User: The target is small ribosomal subunit protein bS20 from the Patescibacteria group.

Target sequence: MAITSSAKKAIRVAEHRQVFNVHRKQMILSLERQVRKALTAGDVSGAKALLPKMYQAIDKAAKTKFIKKNTAARMKSRVAARVNKGTKK

Starting minibinder: DEEEEEEEEEDLEEFLAIFLNQERNYIRMLNRSRDPEIRRMLIRAISRVARGIDRLRRELRRLREERQ

A model of the two together, with the target as the first chain:
Amino acid sequence: MAITSSAKKAIRVAEHRQVFNVHRKQMILSLERQVRKALTAGDVSGAKALLPKMYQAIDKAAKTKFIKKNTAARMKSRVAARVNKGTKK
Amino acid sequence: DEEEEEEEEEDLEEFLAIFLNQERNYIRMLNRSRDPEIRRMLIRAISRVARGIDRLRRELRRLREERQ
């Protein structure tokens, strides 16, 4: 009884988290594509303006344990490096 | 731009691995459950995460085809 009720709750919570995780995945990918498009168009200022939103999305994904902290750090470092490369050239 | 496409591919693979692990966890729970309601809940959860997996695989395939 209690074990079955606990299992049902765990499944419902996991499904709820899955809905948000799909959204978090899509937000991160969308922002990555927006940064790439801005840099391809030579809009370095626009790309820079996207970084805070990008960091917020990545950090949220890590806070909710959708991605690991190491993954989040790597994603943030890569996008910062990409934008910095664009500002130098 | 090849570095940016490689980075996107890595992120898609990371998300795919996460969803595959979730599917594996649900399947493990399904294999151990005899409760009909729990089994129905798990079948629905598996179906939903499987659709996400399929979308990620299609995105990966599309990205890889665009490069070569």

Model: All structures here, and whether binding rises or falls, are computed predictions that no measurement has confirmed.

User: The first candidate has the binder mutations E14L and L42F. In helix 1, E14 hydrogen-bonds to target T71; in helix 2, L42 rests against target I11. What happens?

Model: Predicted affinity is lower, so the starting design remains the current lead. L14 cannot make the hydrogen bond and only grazes the target. F42 still meets target I11, but binder M29 loses that contact, perhaps displaced by the larger ring.

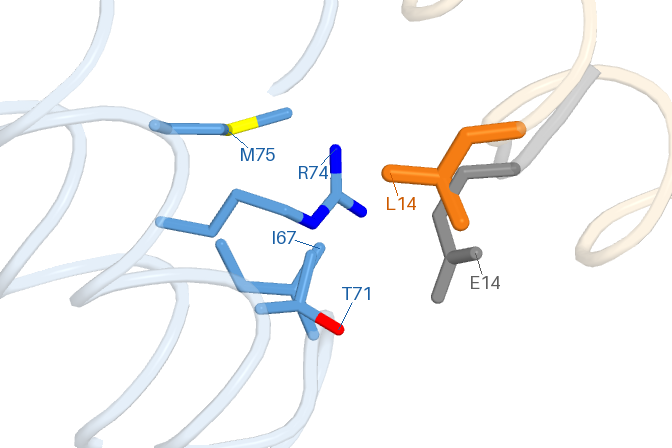
E14L near target I67, T71 and M75, with the old side chain gray, the new one orange and target residues blue. Throughout, dashed lines are the polar contacts of just the one model drawn; the text follows the consensus of the predictions, so the two can differ.

User: What about E10K with D35N? E10 forms salt bridges with target R74 and R78, while D35, in the binder's loop, skims target T4 and K8.

Model: The calculation disfavors this pair. N35 stays peripheral, and K10 finds no lasting partner. Replacing an acid with a positive charge beside arginines is the likely cost.

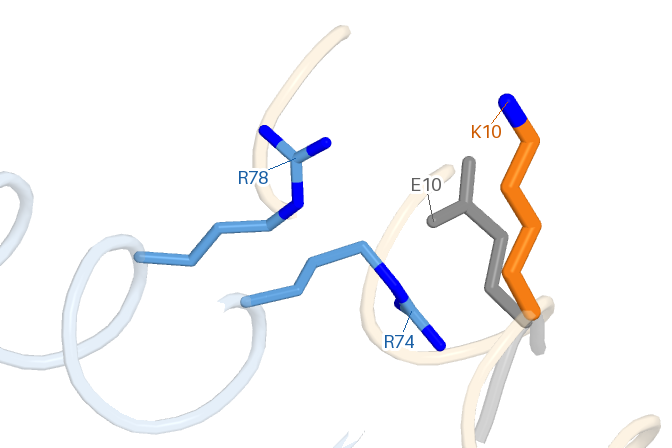
E10K with target R74 and R78.

User: Next come E4V, E5D and R48I. E4 lies against target R36 and R82, E5 has no stable contact, and R48 pairs with target E15.

Model: This candidate is much less likely to bind, by the model. V4 keeps the same neighbors and D5 gains a salt bridge to target R36, but I48 trades its charge pair for contact with target Q18 and V19. That trade may be responsible, though it is not tested alone.

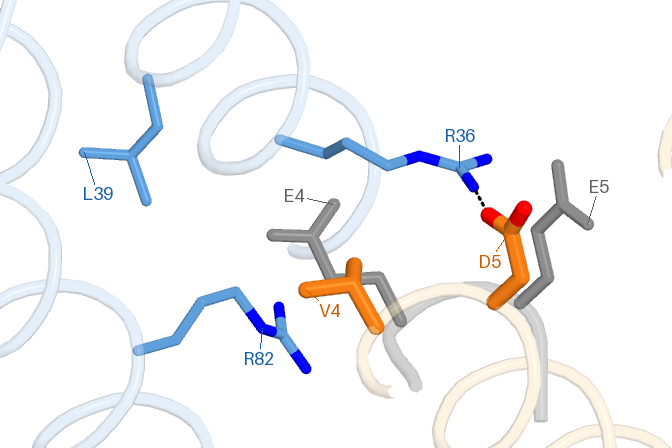
E4V and E5D near target R36, L39 and R82.

User: How do E14F, I18V and D35K fare? E14 hydrogen-bonds to target T71, I18 touches target F66, and D35 is at the interface's edge.

Model: The predicted effect is negative. F14 lies against target I67 and T71 without the hydrogen bond, V18 still reaches target F66, and K35 hardly engages. Binder F15 also loses target M75, so disturbed hydrophobic packing may contribute.

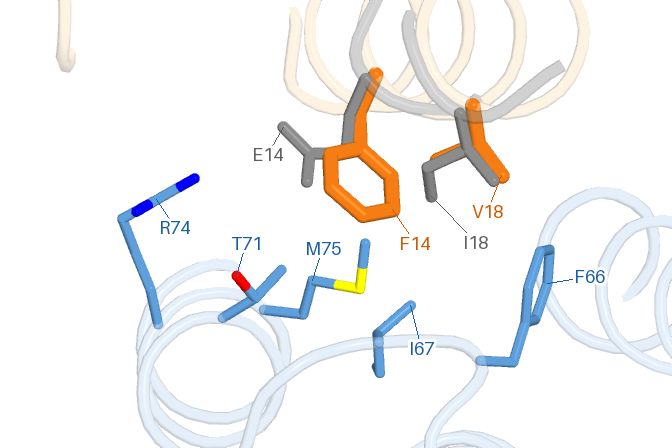
E14F and I18V near target F66, I67 and T71.

User: And E4A with E7D? E4 sits against target R36 and R82. E7 has a salt bridge to target R82 and a backbone hydrogen bond with R78.

Model: Predicted affinity is higher, and this becomes the current lead. A4 retains its contacts, while D7 forms salt bridges with both R78 and R82. The shorter acid may fit better between these arginines, although the mutations share the credit.

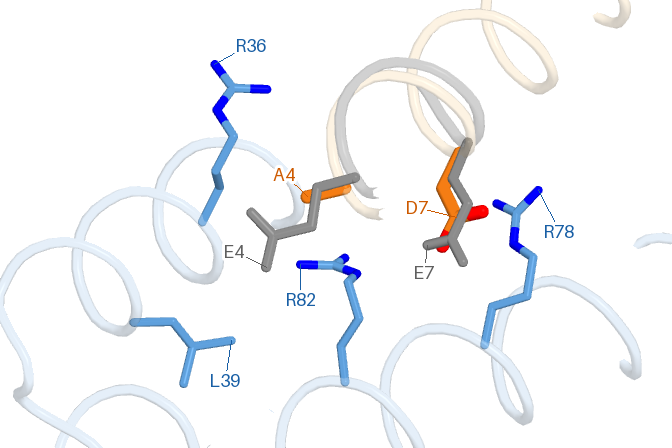
E4A and E7D near target R36, R78 and R82.

User: What do G52E and E59Q do in helix 2? G52 has no steady partner, and E59 pairs with target R33.

Model: The prediction hardly moves, so neither is kept. E52 touches target V22 and forms a salt bridge with K25, while Q59 gives up the one to R33. Gain and loss may cancel.

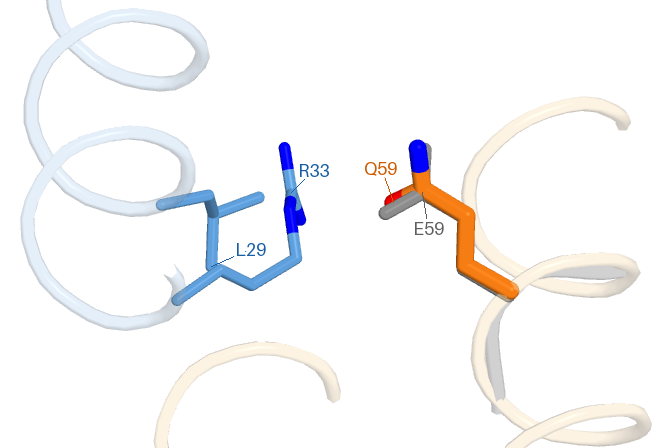
E59Q near target L29 and R33.

User: Consider I38Q and L42V. I38 rests against target T4 and K8, and L42 against target I11.

Model: They are strongly disfavored by the calculation. Q38 shifts to target I3 and I11, and V42 still touches I11, but binder M29 no longer does. A polar residue and a smaller one probably weaken this hydrophobic cluster, despite new polar contacts elsewhere.

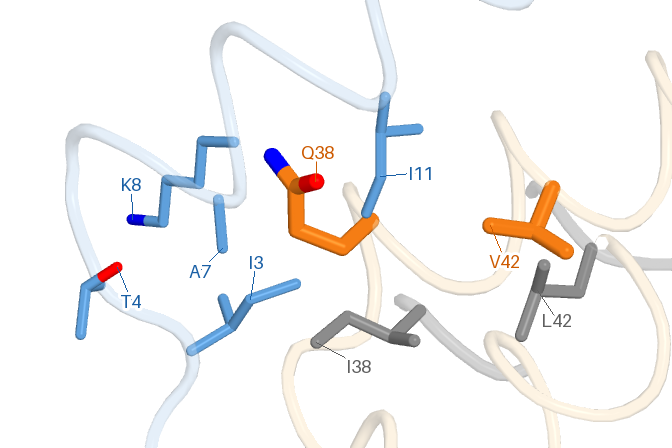
I38Q and L42V near target I3, T4, K8 and I11.

User: How about D35S and E59D? D35 just brushes target T4, and E59 pairs with target R33.

Model: Predicted affinity is about the same, and the current lead stays. S35 remains marginal and D59 preserves the salt bridge, which would explain the similarity.

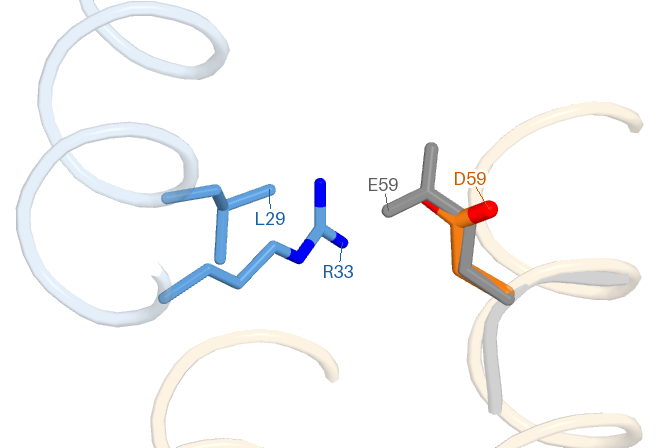
E59D near target L29 and R33.

User: What follows from D11M, L56T and E59Q? D11 touches target M75 and pairs with R78, but sits near the like-charged E32. L56 contacts target K25, and E59 pairs with target R33.

Model: The predicted effect is neutral, so none is carried forward. M11 nestles against target E32 and M75, while T56 and Q59 hydrogen-bond to target K25. Relief from repulsion may be offset by the lost salt bridges.

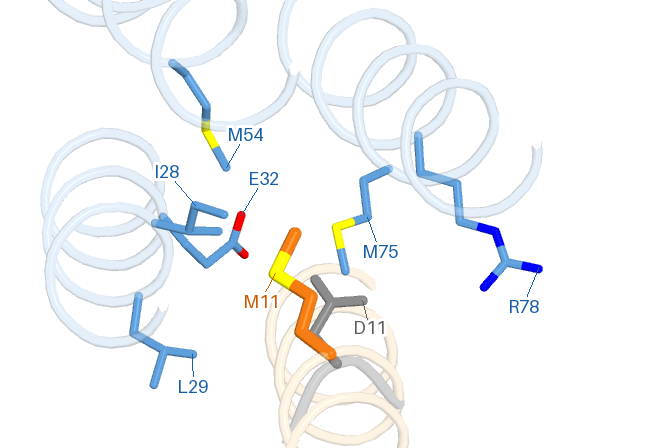
D11M near target E32, M75 and R78.

User: Now take D11W, F15E and A45Y. D11 sits by target E32, M75 and R78; F15 lies among target K25, I28, L29, F66 and M75; and A45 touches target E15.

Model: By the model, this binder is far less likely to bind. It cannot be placed reliably, so its contacts are unknown. Putting a charge into the hydrophobic patch that held F15 is a plausible cause, but either bulky new ring could also interfere.

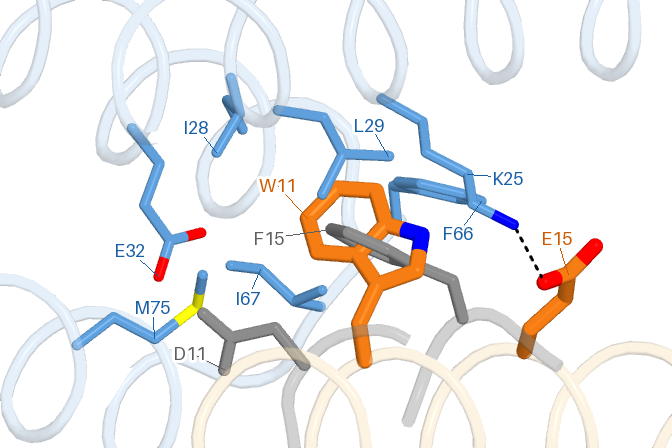
D11W and F15E near target I28, L29, F66 and M75.

User: What of D7W with L56M? D7 bridges target R78 and R82, and L56 leans on target K25.

Model: The calculation has no real preference, and the current lead stands. W7 lies along target R78, V79 and R82, and M56 keeps the K25 contact. The ring's broad surface may compensate for the missing salt bridges.

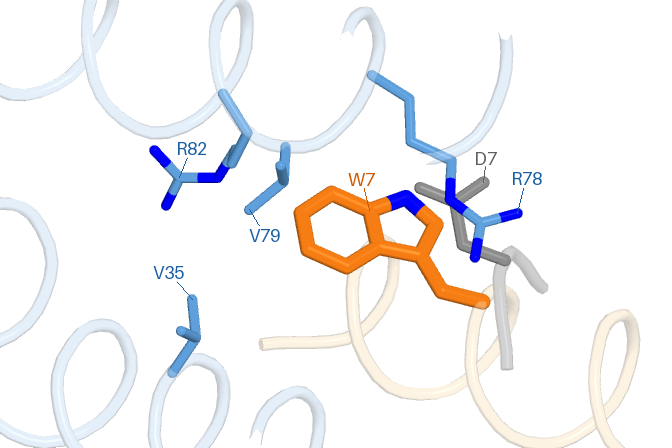
D7W near target R78, V79 and R82.

User: And E8D with F19Y? E8 pairs with target R33 and R36, while F19 touches target V22, K25 and F66.

Model: Predicted affinity drops. D8 pairs with target R36 and R82 but comes close to the acidic E32, and Y19 loses target V22. Charge repulsion could be at fault, as could a hydroxyl in a largely nonpolar spot.

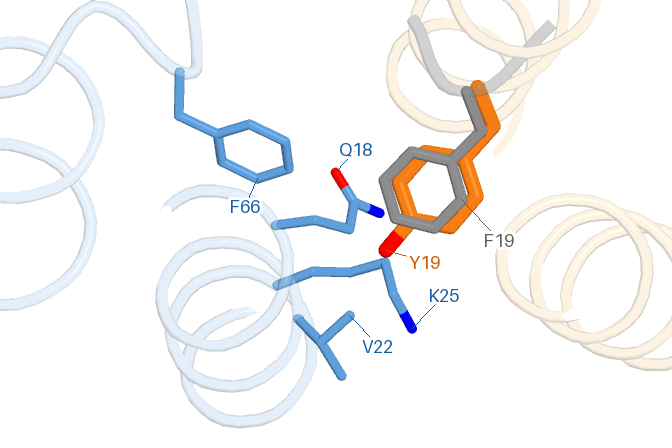
F19Y near target V22, K25 and F66.

User: Suppose the mutations are D11E, L12V and I38P. D11 pairs with target R78 near E32, L12 touches target L29, and I38 meets target T4 and K8.

Model: The predicted effect is strongly negative. E11 stays near target E32 but loses R78, and binder E10 loses target R74. V12 keeps L29, while P38 retains only K8. Proline lacks a backbone hydrogen-bond donor and may also distort helix 2.

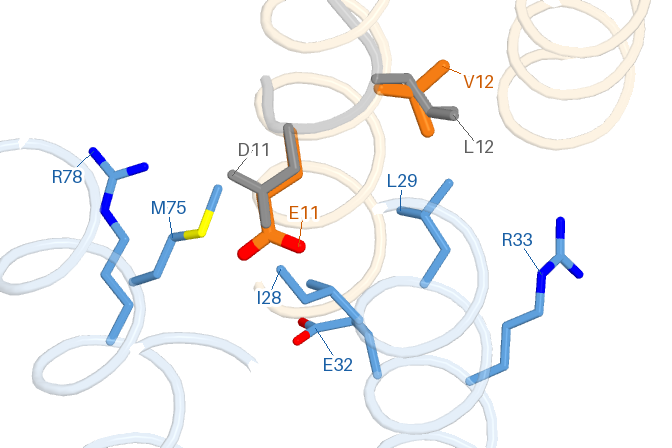
D11E and L12V near target L29, E32 and R78.

User: What about I38V and E59L? I38 contacts target T4 and K8, and E59 pairs with target R33.

Model: Binding is about as likely as before, by the model, and neither is adopted. V38 meets target A7 and K8, while L59 only skims target L29. A smaller branched hydrophobe seems adequate at 38, and the salt bridge from 59 looks dispensable.

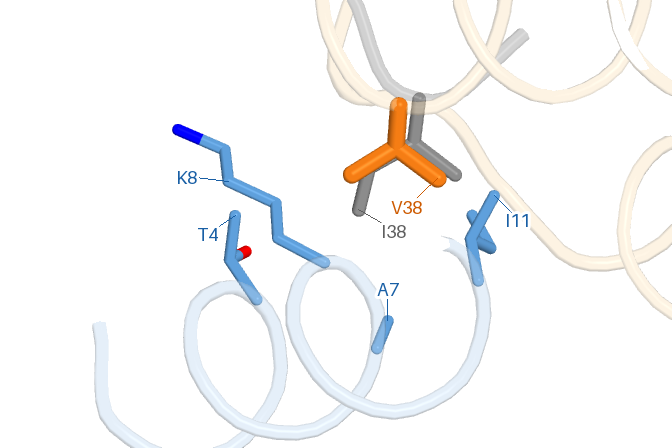
I38V near target T4, A7 and K8.

User: What if E8D is combined with E14L? E8 pairs with target R33 and R36, and E14 hydrogen-bonds to target T71.

Model: Predicted affinity is essentially unchanged, leaving the current lead in place. D8 again pairs with target R36 and R82 near E32, and L14 makes only glancing contact. This hints that F19Y and L42F drove the earlier losses, though E14L now sits in a different background.

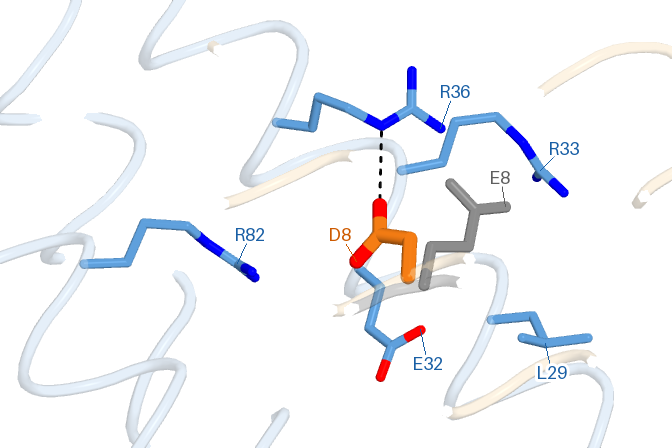
E8D near target E32, R33, R36 and R82.

User: How do A4E, D35E and A45L compare? A4 touches target R36 and R82, D35 grazes target T4, and A45 meets target E15.

Model: The calculation rates them level with the current lead, which stays. E4 keeps the same neighbors, E35 has no steady contact, and L45 adds target A14. Restoring E4 without a net cost suggests that D7 mattered more in the earlier gain, unless L45 compensates here.

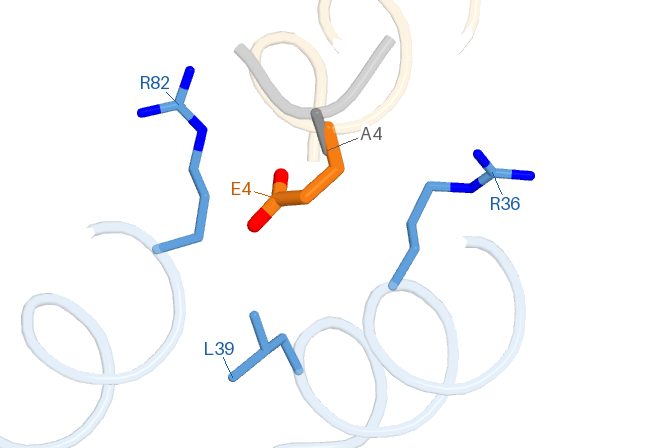
A4E near target R36 and R82.

User: What happens with E5L, D11M and R48K? E5 has no stable partner, D11 pairs with target R78 near E32, and R48 pairs with target E15.

Model: This candidate is more likely to bind, by the model, and becomes the current lead. L5 rests against target R36, M11 contacts target E32 and M75 without charge repulsion, and K48 preserves the salt bridge. Added nonpolar contact probably helps, but D11M also appeared in a neutral candidate, so it cannot take sole credit.

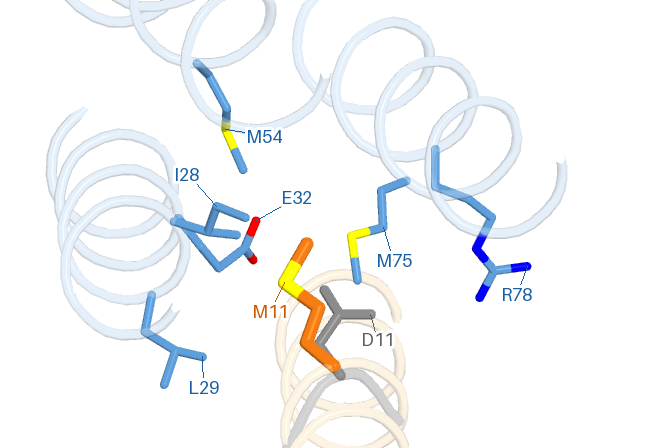
D11M beside target E32, M75 and R78.

User: And A45L, L56T and E66A? A45 touches target E15, L56 touches target K25, and E66 pairs with target R36.

Model: There is little predicted effect, so these are dropped. L45 adds target A14 and T56 hydrogen-bonds to K25, while A66 loses its partner. Neighboring contacts are both gained and lost, and may balance out.

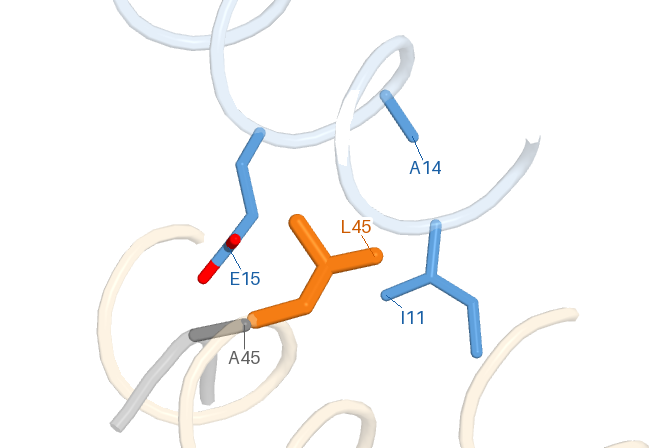
A45L near target I11, A14 and E15.

User: What about I18E with E65R? I18 lies against target F66, and E65 has no lasting contact.

Model: Predicted affinity holds steady, and the current lead is retained. E18 still touches F66 and adds a salt bridge to target R17, which may make up for its greater polarity. R65 remains unengaged.

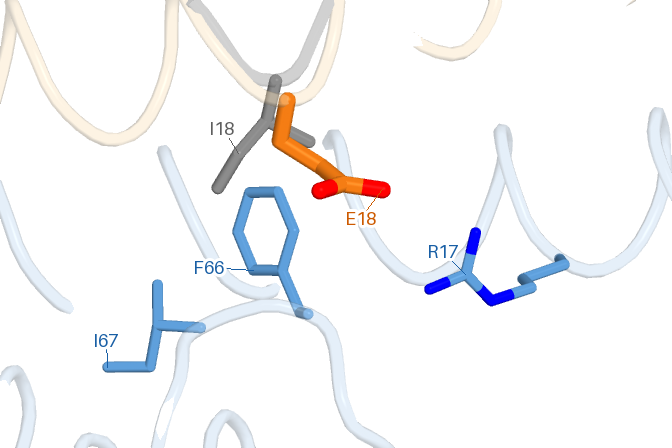
I18E near target R17, F66 and I67.

User: Which design is best overall, and what does this target want?

Model: The best carries E4A, E5L, E7D, D11M and R48K, and its predicted affinity is far higher than the starting design's.

Final sequence: DEEALEDEEEMLEEFLAIFLNQERNYIRMLNRSRDPEIRRMLIRAISKVARGIDRLRRELRRLREERQ

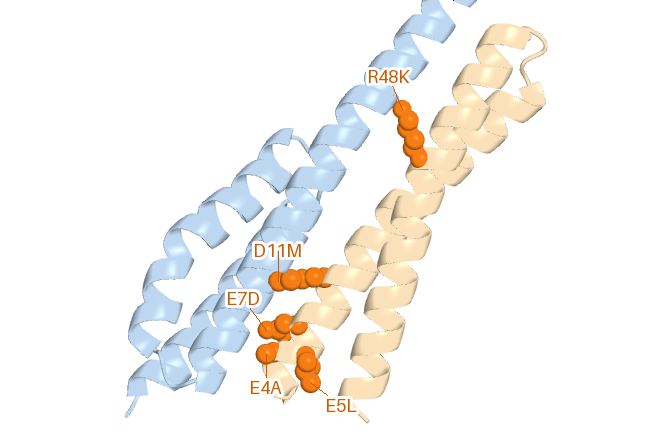
The final complex, with the target pale blue, the binder pale orange and the changed side chains as orange spheres.

The predictions favor a hydrophobic center on helix 1: F15 against target I28, L29, F66 and M75, flanked by L12, F19 and an uncharged M11 beside target E32. Around it, they favor acids at binder positions 7, 8 and 10 facing the target's arginines, although tryptophan is tolerated at 7. Alanine at 4 and leucine at 5 suit the surface by target R36.

On helix 2, they favor hydrophobic residues at 38 and 42, near target K8 and I11, and a positive residue at 48 opposite target E15. Positions 35, 56 and 59 appear flexible.

The mutations to avoid, all inferred from combinations, are a charge at 15, lysine at 10, tyrosine at 19, glutamine or proline at 38, a size change at 42, and loss of the positive charge at 48.